Side-chain replacements in a minibinder against a bacterial aminoacyl-tRNA deacylase

The target is a bacterial aminoacyl-tRNA deacylase, with the sequence: MVKDIFSILADLSIQYQRINHVPVYTSEQARALVPKTDAASAKNLFLKDKKGKNHYLLVFDDLKMVDFDRLSGQVGSTRLSLASPRRLDAFLGVDPGAVSLLALVNDPDQKVQLLMDLDLWNEEFLQVHPLVNSATLVVAMEDIKRFLQAVGHKVSLVEIT

The starting minibinder, which serves as the first template, is: NDDEDDYELTKKEKKIIEKWVKKEAKKNGMSPKEAWGFLMFIQMLAMGWIADKKKENGKVPDVKEFLQ

Co-folded model of the target and the binder:
């Protein structure tokens, strides 16, 4: 039986503010429905290398656009591109509108590499989906770090300009 | 194998989607960053839709059908 994400957060004593809303499919829709806060908004992209042997979850400030060639250079990978919804489901168990770093709980073998925007990493609070696109959680970045440590995922910091 | 059951958009398909997204972004007053995020989302959904149709019908559909 798969533990739900809220039980996992409770086991880790992670506090959060929960905001329920209609389903959203982009970070821009979520921002329109979530009250203004000092918590950073993120975009999430599920990426793969050219041969599809390596997968990456990129979490970055939602006010940015990504140059995949530059990102590939930072990561030391071959050409990066979007991975399919089939791969997203297989590796992270979420639908396209519900991608967040919390989905790494579904990757116990660390097959997906987390790429974190350095600017986002330096924020105090982050908005994340709790594996559904009908809610947003506001979580302290210190607790995001505890979550990542608990699920065994290392963080690769990247510069997104 | 995984390559045969998965689909990566061609340059032509990406251009078609980009043109469609540009029109939708203008129509809806999206900022460039909103439009770019929307483009990434639509590209991902198009990949899934094409893969499903290819599996069902044995050939790659025209991506314009998805954008209708």
């Amino acid at each position: 039986m798969v533990k739900d994400i809220f039980s996992i957060l409770a086991d880790l004593s992670i506090q959060y503010q929960r905001i329920n809303h209609v389903p959203v499919y982009t970070s821009e829709q979520a921002r329109a429905l979530v009250p203004k806060t000092d918590a950073a908004s993120a975009k999430n992209l599920f990426l793969k290398d050219k041969k599809g042997k390596n997968h990456y979850l990129l979490v970055f400030d939602d006010l940015k656009m990504v140059d995949f060639d530059r990102l590939s250079g930072q990561v030391g990978s071959t050409r990066l591109s979007l991975a399919s919804p089939r791969r997203l489901d297989a590796f992270l168990g979420v639908d396209p509108g519900a991608v967040s770093l919390l989905a790494l709980v579904n990757d116990p073998d660390q097959k997906v590499q987390l790429l974190m925007d350095l600017d986002l990493w330096n924020e105090e609070f982050l908005q994340v989906h709790p594996l559904v696109n009908s809610a947003t959680l506001v979580v302290a970045m210190e607790d995001i770090k505890r979550f990542l440590q608990a699920v065994g995922h290392k963080v690769s910091l990247v510069e997104i300009t | 194998n995984d390559d045969e059951d998965d689909y990566e958009l061609t340059k032509k398909e990406k251009k078609i989607i980009e043109k469609w997204v540009k029109k939708e972004a203008k129509k809806n007053g999206m900022s460039p960053k909103e439009a770019w995020g929307f483009l990434m989302f639509i590209q991902m959904l198009a990949m899934g839709w094409i893969a499903d149709k290819k599996k069902e019908n044995g050939k790659v559909p025209d991506v314009k059908e998805f954008l209708q």

All structures and outcomes described here are computed predictions for the binding interface, not measurements.

The first mutant, M40->I, is predicted to bind more weakly. In the template, M40 in the binder's second helix rests against target L45 and F68. Isoleucine keeps F68 but trades L45 for target L82, and binder W36 also loses touch with target L45. Both side chains are hydrophobic, so shape probably matters: methionine is long and flexible, whereas isoleucine branches near the backbone.

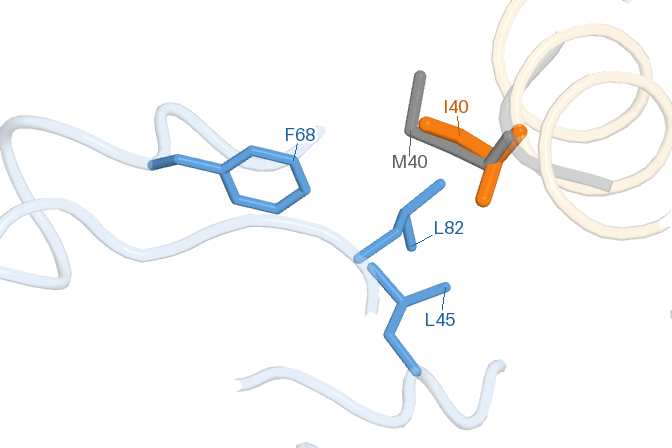
M40->I with target L45, F68 and L82, showing the old side chain in gray, the new one in orange and target residues in blue. In every panel, a dashed line is a polar contact in that particular model; the text follows the consensus of the predictions, so the two can differ.

D6->Y is predicted to be severely damaging. In the binder's N-terminal loop, D6 hydrogen-bonds to target S84 and lies against target R87, forming a salt bridge with it. Tyrosine has no charge to offer the arginine, which may explain the loss, but its placement is too uncertain to interpret.

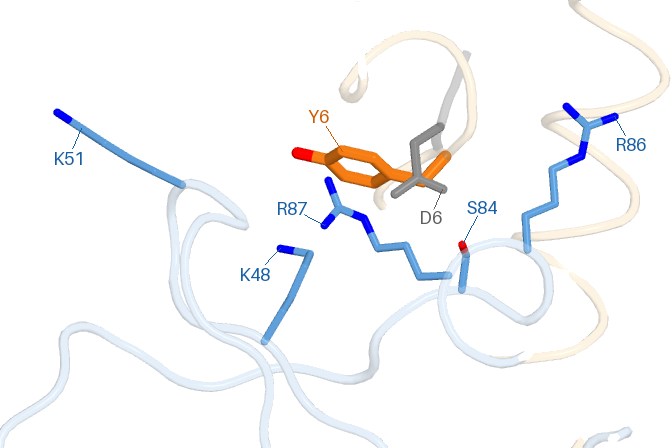
D6->Y with target S84, R86 and R87.

K33->H is predicted to be advantageous, and this mutant becomes the template. Lysine and histidine, in the binder's second helix, both lie against target L63 and M65. A compact, mostly neutral ring may suit these nonpolar neighbors better than a charged chain, although the unchanged contacts do not establish the cause.

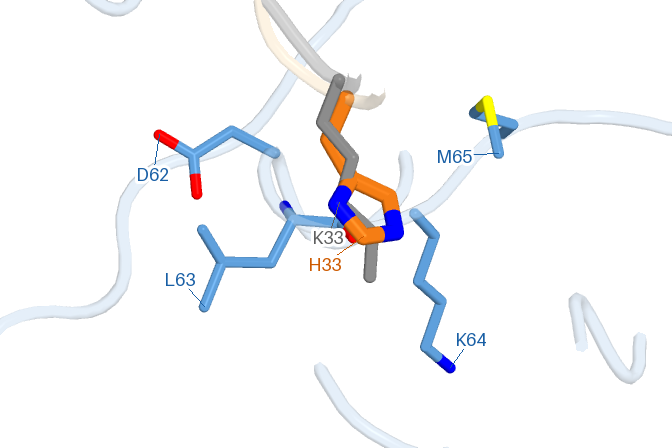
K33->H with target L63 and M65.

With L45->F, computed binding goes down. Either side chain at this position in the binder's second helix meets target P96, but in the mutant, binder M47 no longer rests on target S84. The larger, rigid ring may disturb how the nearby helix sits. The template keeps leucine.

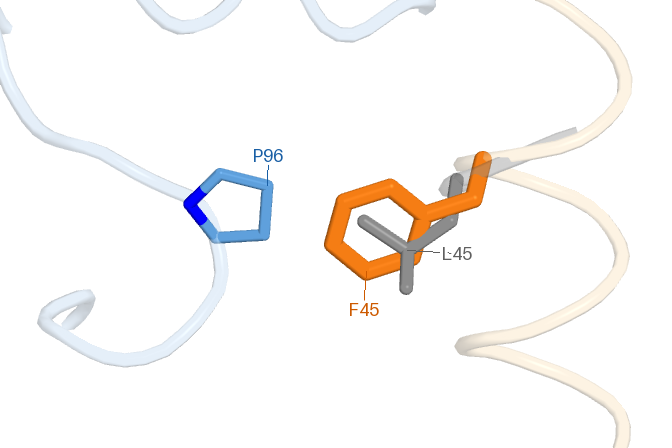
L45->F with target P96.

E8->R is predicted to destabilize the complex strongly. The binder's loop glutamate forms a salt bridge with target K48. Arginine instead brings positive charge close to target K48 and R79. It does hydrogen-bond to the backbone of target K50, but that apparently cannot make up for turning attraction into repulsion.

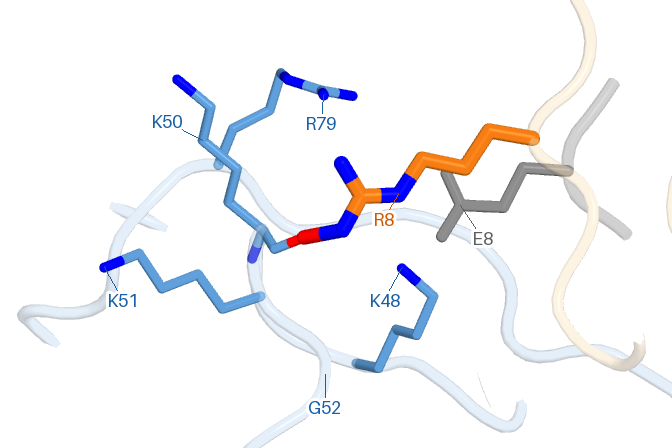
E8->R with target K48, K50 and R79.

D5->Y is predicted to be tolerated, with no real change in computed binding, so the template stands. The loop aspartate lies against target R86, which tyrosine only grazes. That contact seems to contribute little in this template, in contrast to those of binder D6 next door.

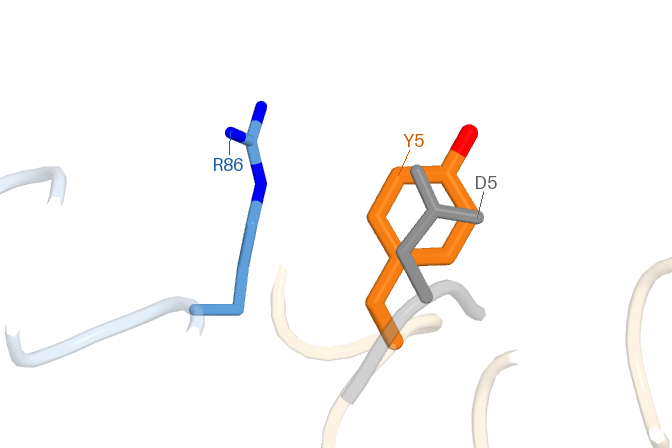
D5->Y with target R86.

M44->F leaves computed binding about level and is not carried forward. In the binder's second helix, methionine sits against target P85 and P96. Phenylalanine keeps both and extends to target S84 and L88, but binder F41 and L45 lose their hold on P96. The gains and losses plausibly cancel, a reason always to inspect the neighbors of a replacement.

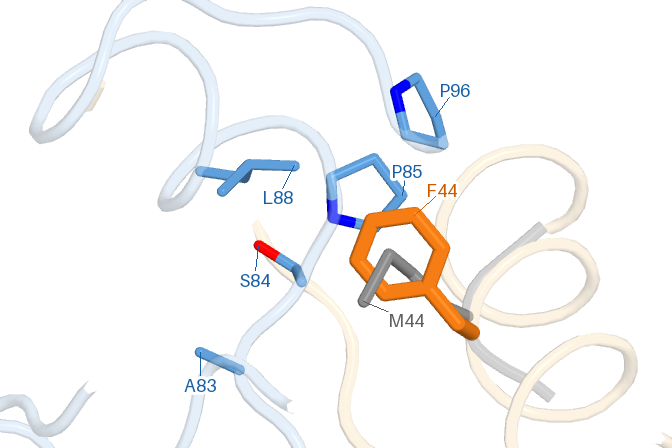
M44->F with target S84, P85, L88 and P96.

The M47->E mutant is predicted to bind more weakly. Farther along the same helix, methionine nestles against target L82 and S84, while glutamate scarcely reaches L82. The binder's loop also suffers: D6 loses its hydrogen bond to target S84, and E8 its salt bridge with target K48. A charged group seems a poor substitute for nonpolar packing here.

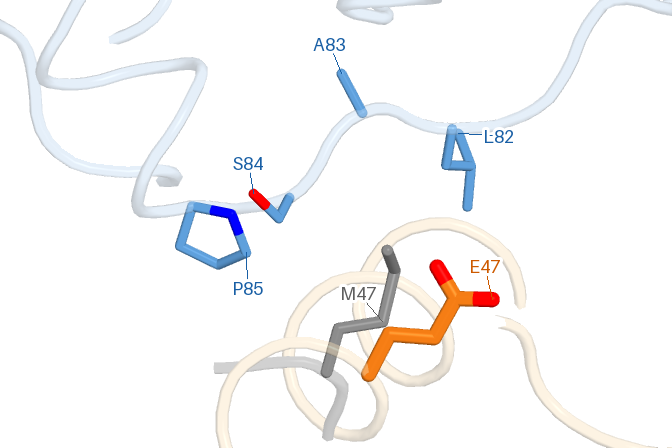
M47->E with target L82 and S84.

P32->M is predicted to be neutral, and the template retains proline. Near the start of the binder's second helix, proline just brushes target M65. Methionine makes fuller contact with it, and binder E8 gains a hydrogen bond to target S81, yet these additions bring no clear benefit.

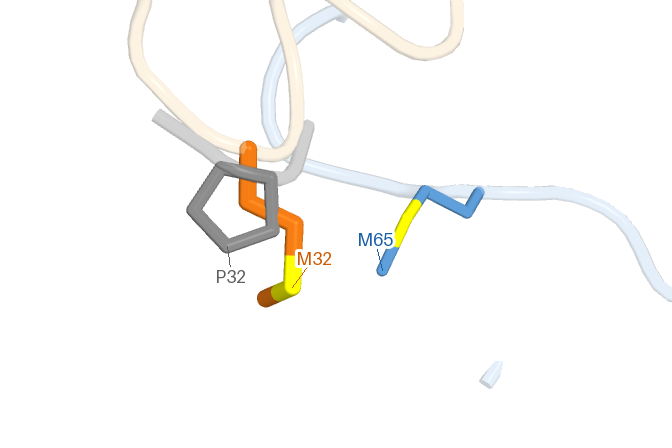
P32->M with target M65.

D6->Y, now made in the template carrying H33, again sends computed binding sharply down. This time tyrosine can be placed, and it lies against target R87. The aspartate's salt bridge with R87 and hydrogen bond to target S84 are both gone, suggesting that touching the arginine is no substitute for those polar interactions.

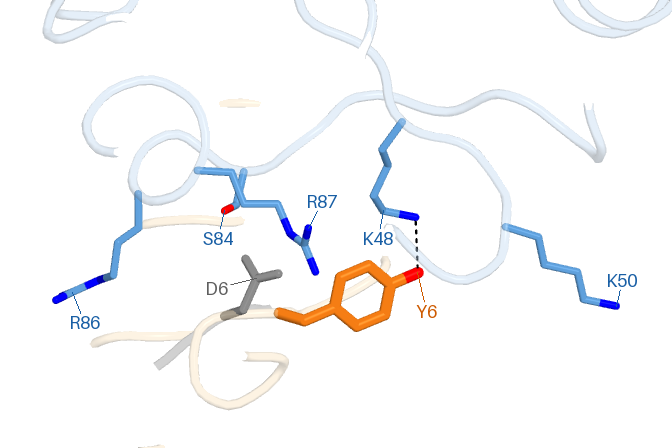
D6->Y with target S84, R86 and R87.

For E34->Y, predicted binding is essentially unchanged, as is the template. In the binder's second helix, glutamate lies against target E28, bringing like charges together. Tyrosine removes that pairing, keeps the contact and adds target T26. The contacts do not explain why this apparent improvement in chemistry yields no gain.

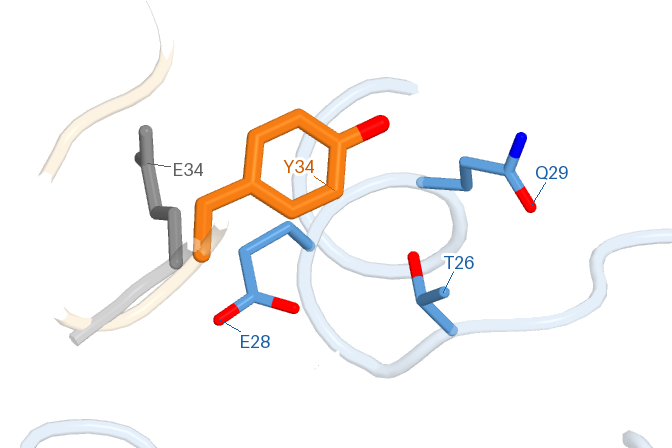
E34->Y with target T26 and E28.

W36->H is predicted to destabilize the complex. The tryptophan, also in the second helix, spans a hydrophobic patch made of target L45, F60, M65 and V66. Histidine keeps M65 and V66 but falls short of L45 and F60. It hydrogen-bonds to the V66 backbone, and the backbone of binder H33 gains a hydrogen bond to target K43, but the lost nonpolar coverage seems to count for more.

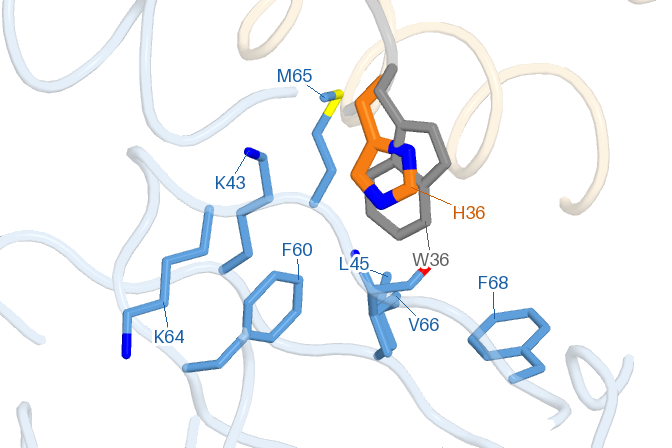
W36->H with target L45, F60, M65 and V66.

D6->G is predicted to be damaging, though less so than tyrosine. Glycine makes only glancing contact with target S84, and the hydrogen bond and the salt bridge with target R87 disappear. Binder D5 comes to rest against R87 without rescuing the mutant. Since both a bulky residue and a tiny one do worse, the aspartate's own chemistry is probably what matters.

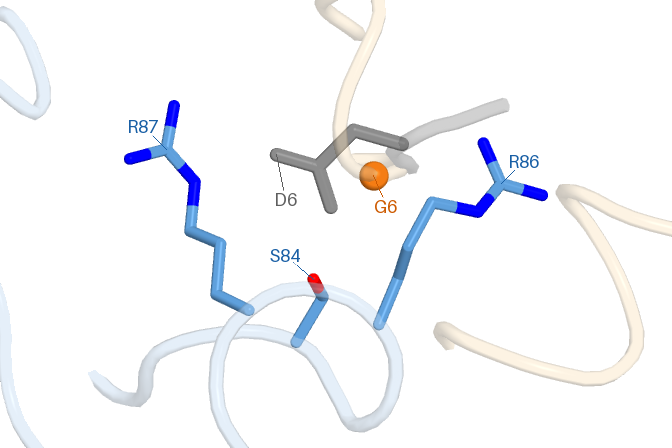
D6->G with target S84, R86 and R87.

M47->R is predicted to bind far more weakly. Arginine hydrogen-bonds to the backbone of target L82 but gives up methionine's packing against L82 and target S84. Taken with the glutamate result, this suggests that the site favors a nonpolar side chain over a charge of either sign.

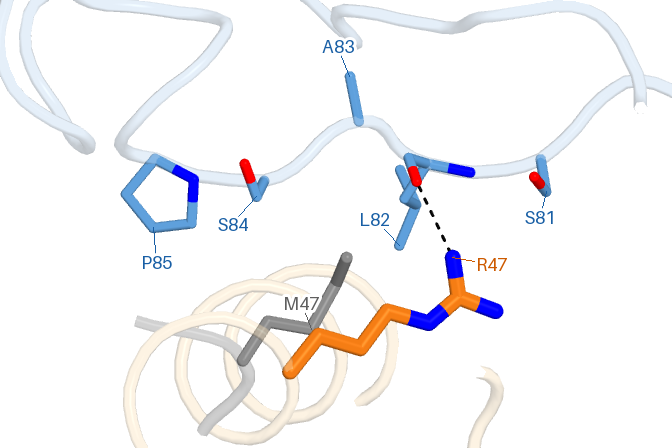
M47->R with target L82 and S84.

F41->Y makes no appreciable difference to computed binding and is set aside. Both rings, projecting from the binder's second helix, lie against target Y25 and P96, and binder E8 picks up a hydrogen bond to target S81 in the mutant. The aromatic ring appears to do the work, with the added hydroxyl simply accommodated.

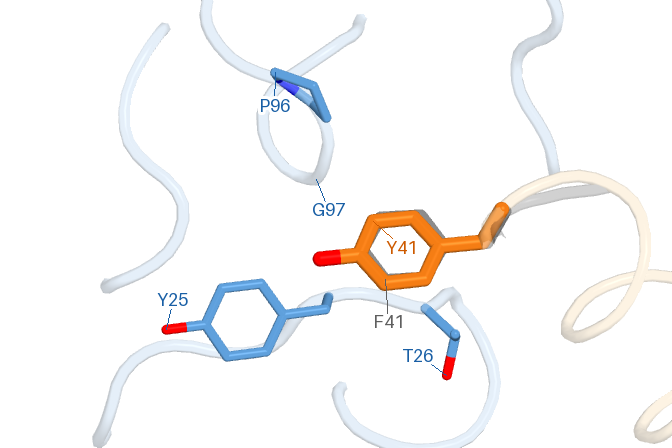
F41->Y with target Y25 and P96.

With P32->I, computed binding holds steady and the template stays the same. Like methionine before it, isoleucine turns a light touch on target M65 into closer packing, and binder E8 again hydrogen-bonds to target S81. Extra hydrophobic contact from this position appears to be worth little.

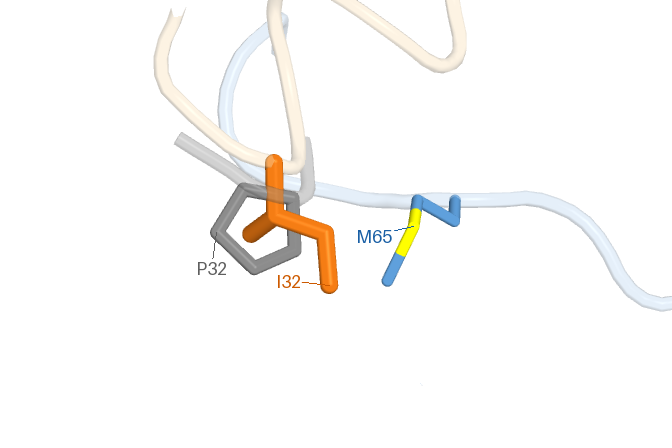
P32->I with target M65.

L45->K is predicted to be tolerated, without improving on the template. Lysine preserves the binder leucine's contact with target P96, presumably through the hydrocarbon part of its chain, and binder N1 gains contact with target F91. Because lysine is accepted where phenylalanine is not, shape and flexibility may matter more here than hydrophobicity.

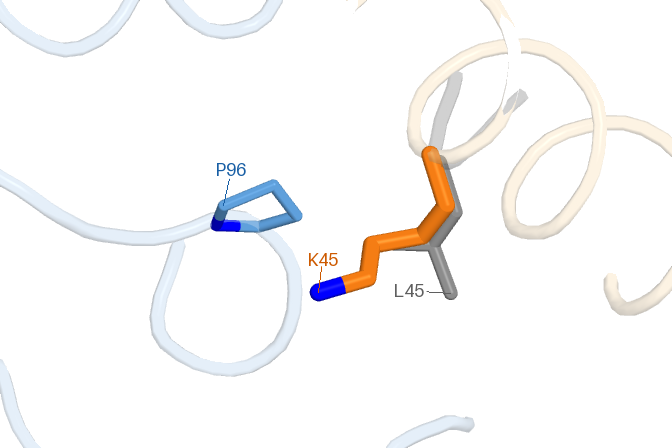
L45->K with target P96.

E4->P is predicted to stabilize the complex, and the mutant becomes the template. Neither glutamate nor proline makes a lasting contact with the target from this loop position. Nearby, however, binder N1 gains a hydrogen bond to target R87, and binder D3 a salt bridge with target R86. Proline restricts the backbone, so it may help indirectly by holding the loop in a shape that presents these residues to the arginines.

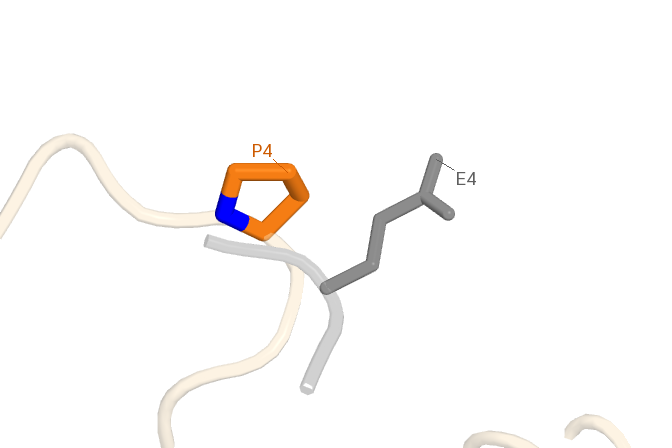
E4->P, with no target residue near enough to be drawn.

F38->Y is predicted to have little effect and is not adopted. Either ring, in the binder's second helix, only skims target T26. Binder Q43 gains contact with target L82, and binder M44 with target L88, but computed binding stays about the same, consistent with a peripheral role for position 38.

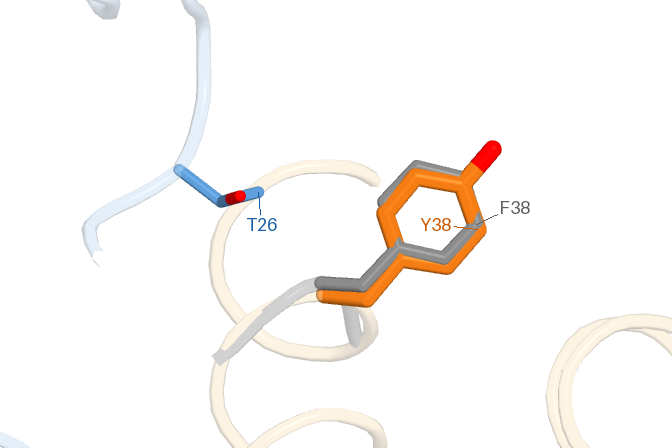
F38->Y with target T26.

The best design overall carries E4->P/K33->H. It is predicted to bind more tightly than the starting minibinder, and its interface is modelled with confidence. Its sequence is: NDDPDDYELTKKEKKIIEKWVKKEAKKNGMSPHEAWGFLMFIQMLAMGWIADKKKENGKVPDVKEFLQ

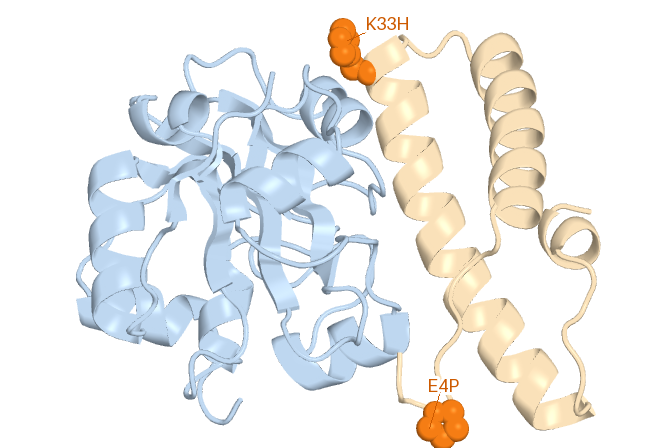
The final complex, with the target in pale blue, the binder in pale orange and the side chains changed by E4->P/K33->H as orange spheres.

The predictions favor a binder that meets this target with a largely nonpolar helix face and an acidic loop. On the helix, they favor a large aromatic at 36 for target L45, F60, M65 and V66, flexible methionines at 40 for target L45 and F68 and at 47 for target L82 and S84, and histidine over lysine at 33 beside target L63 and M65. Around target P96 there is more latitude: phenylalanine or tyrosine at 41, methionine or phenylalanine at 44, and leucine or lysine at 45. In the loop, they favor aspartate at 6 for target S84 and R87, glutamate at 8 for target K48, and proline at 4, which may help binder D3 reach target R86.

The replacements to avoid, on these predictions, are those that remove the acid at binder position 6, reverse the charge at 8, put a charge at 47, shrink the ring at 36, or introduce isoleucine at 40 or phenylalanine at 45. Those tried at 5, 32, 34 and 38 make little computed difference, even when they add contact with the target.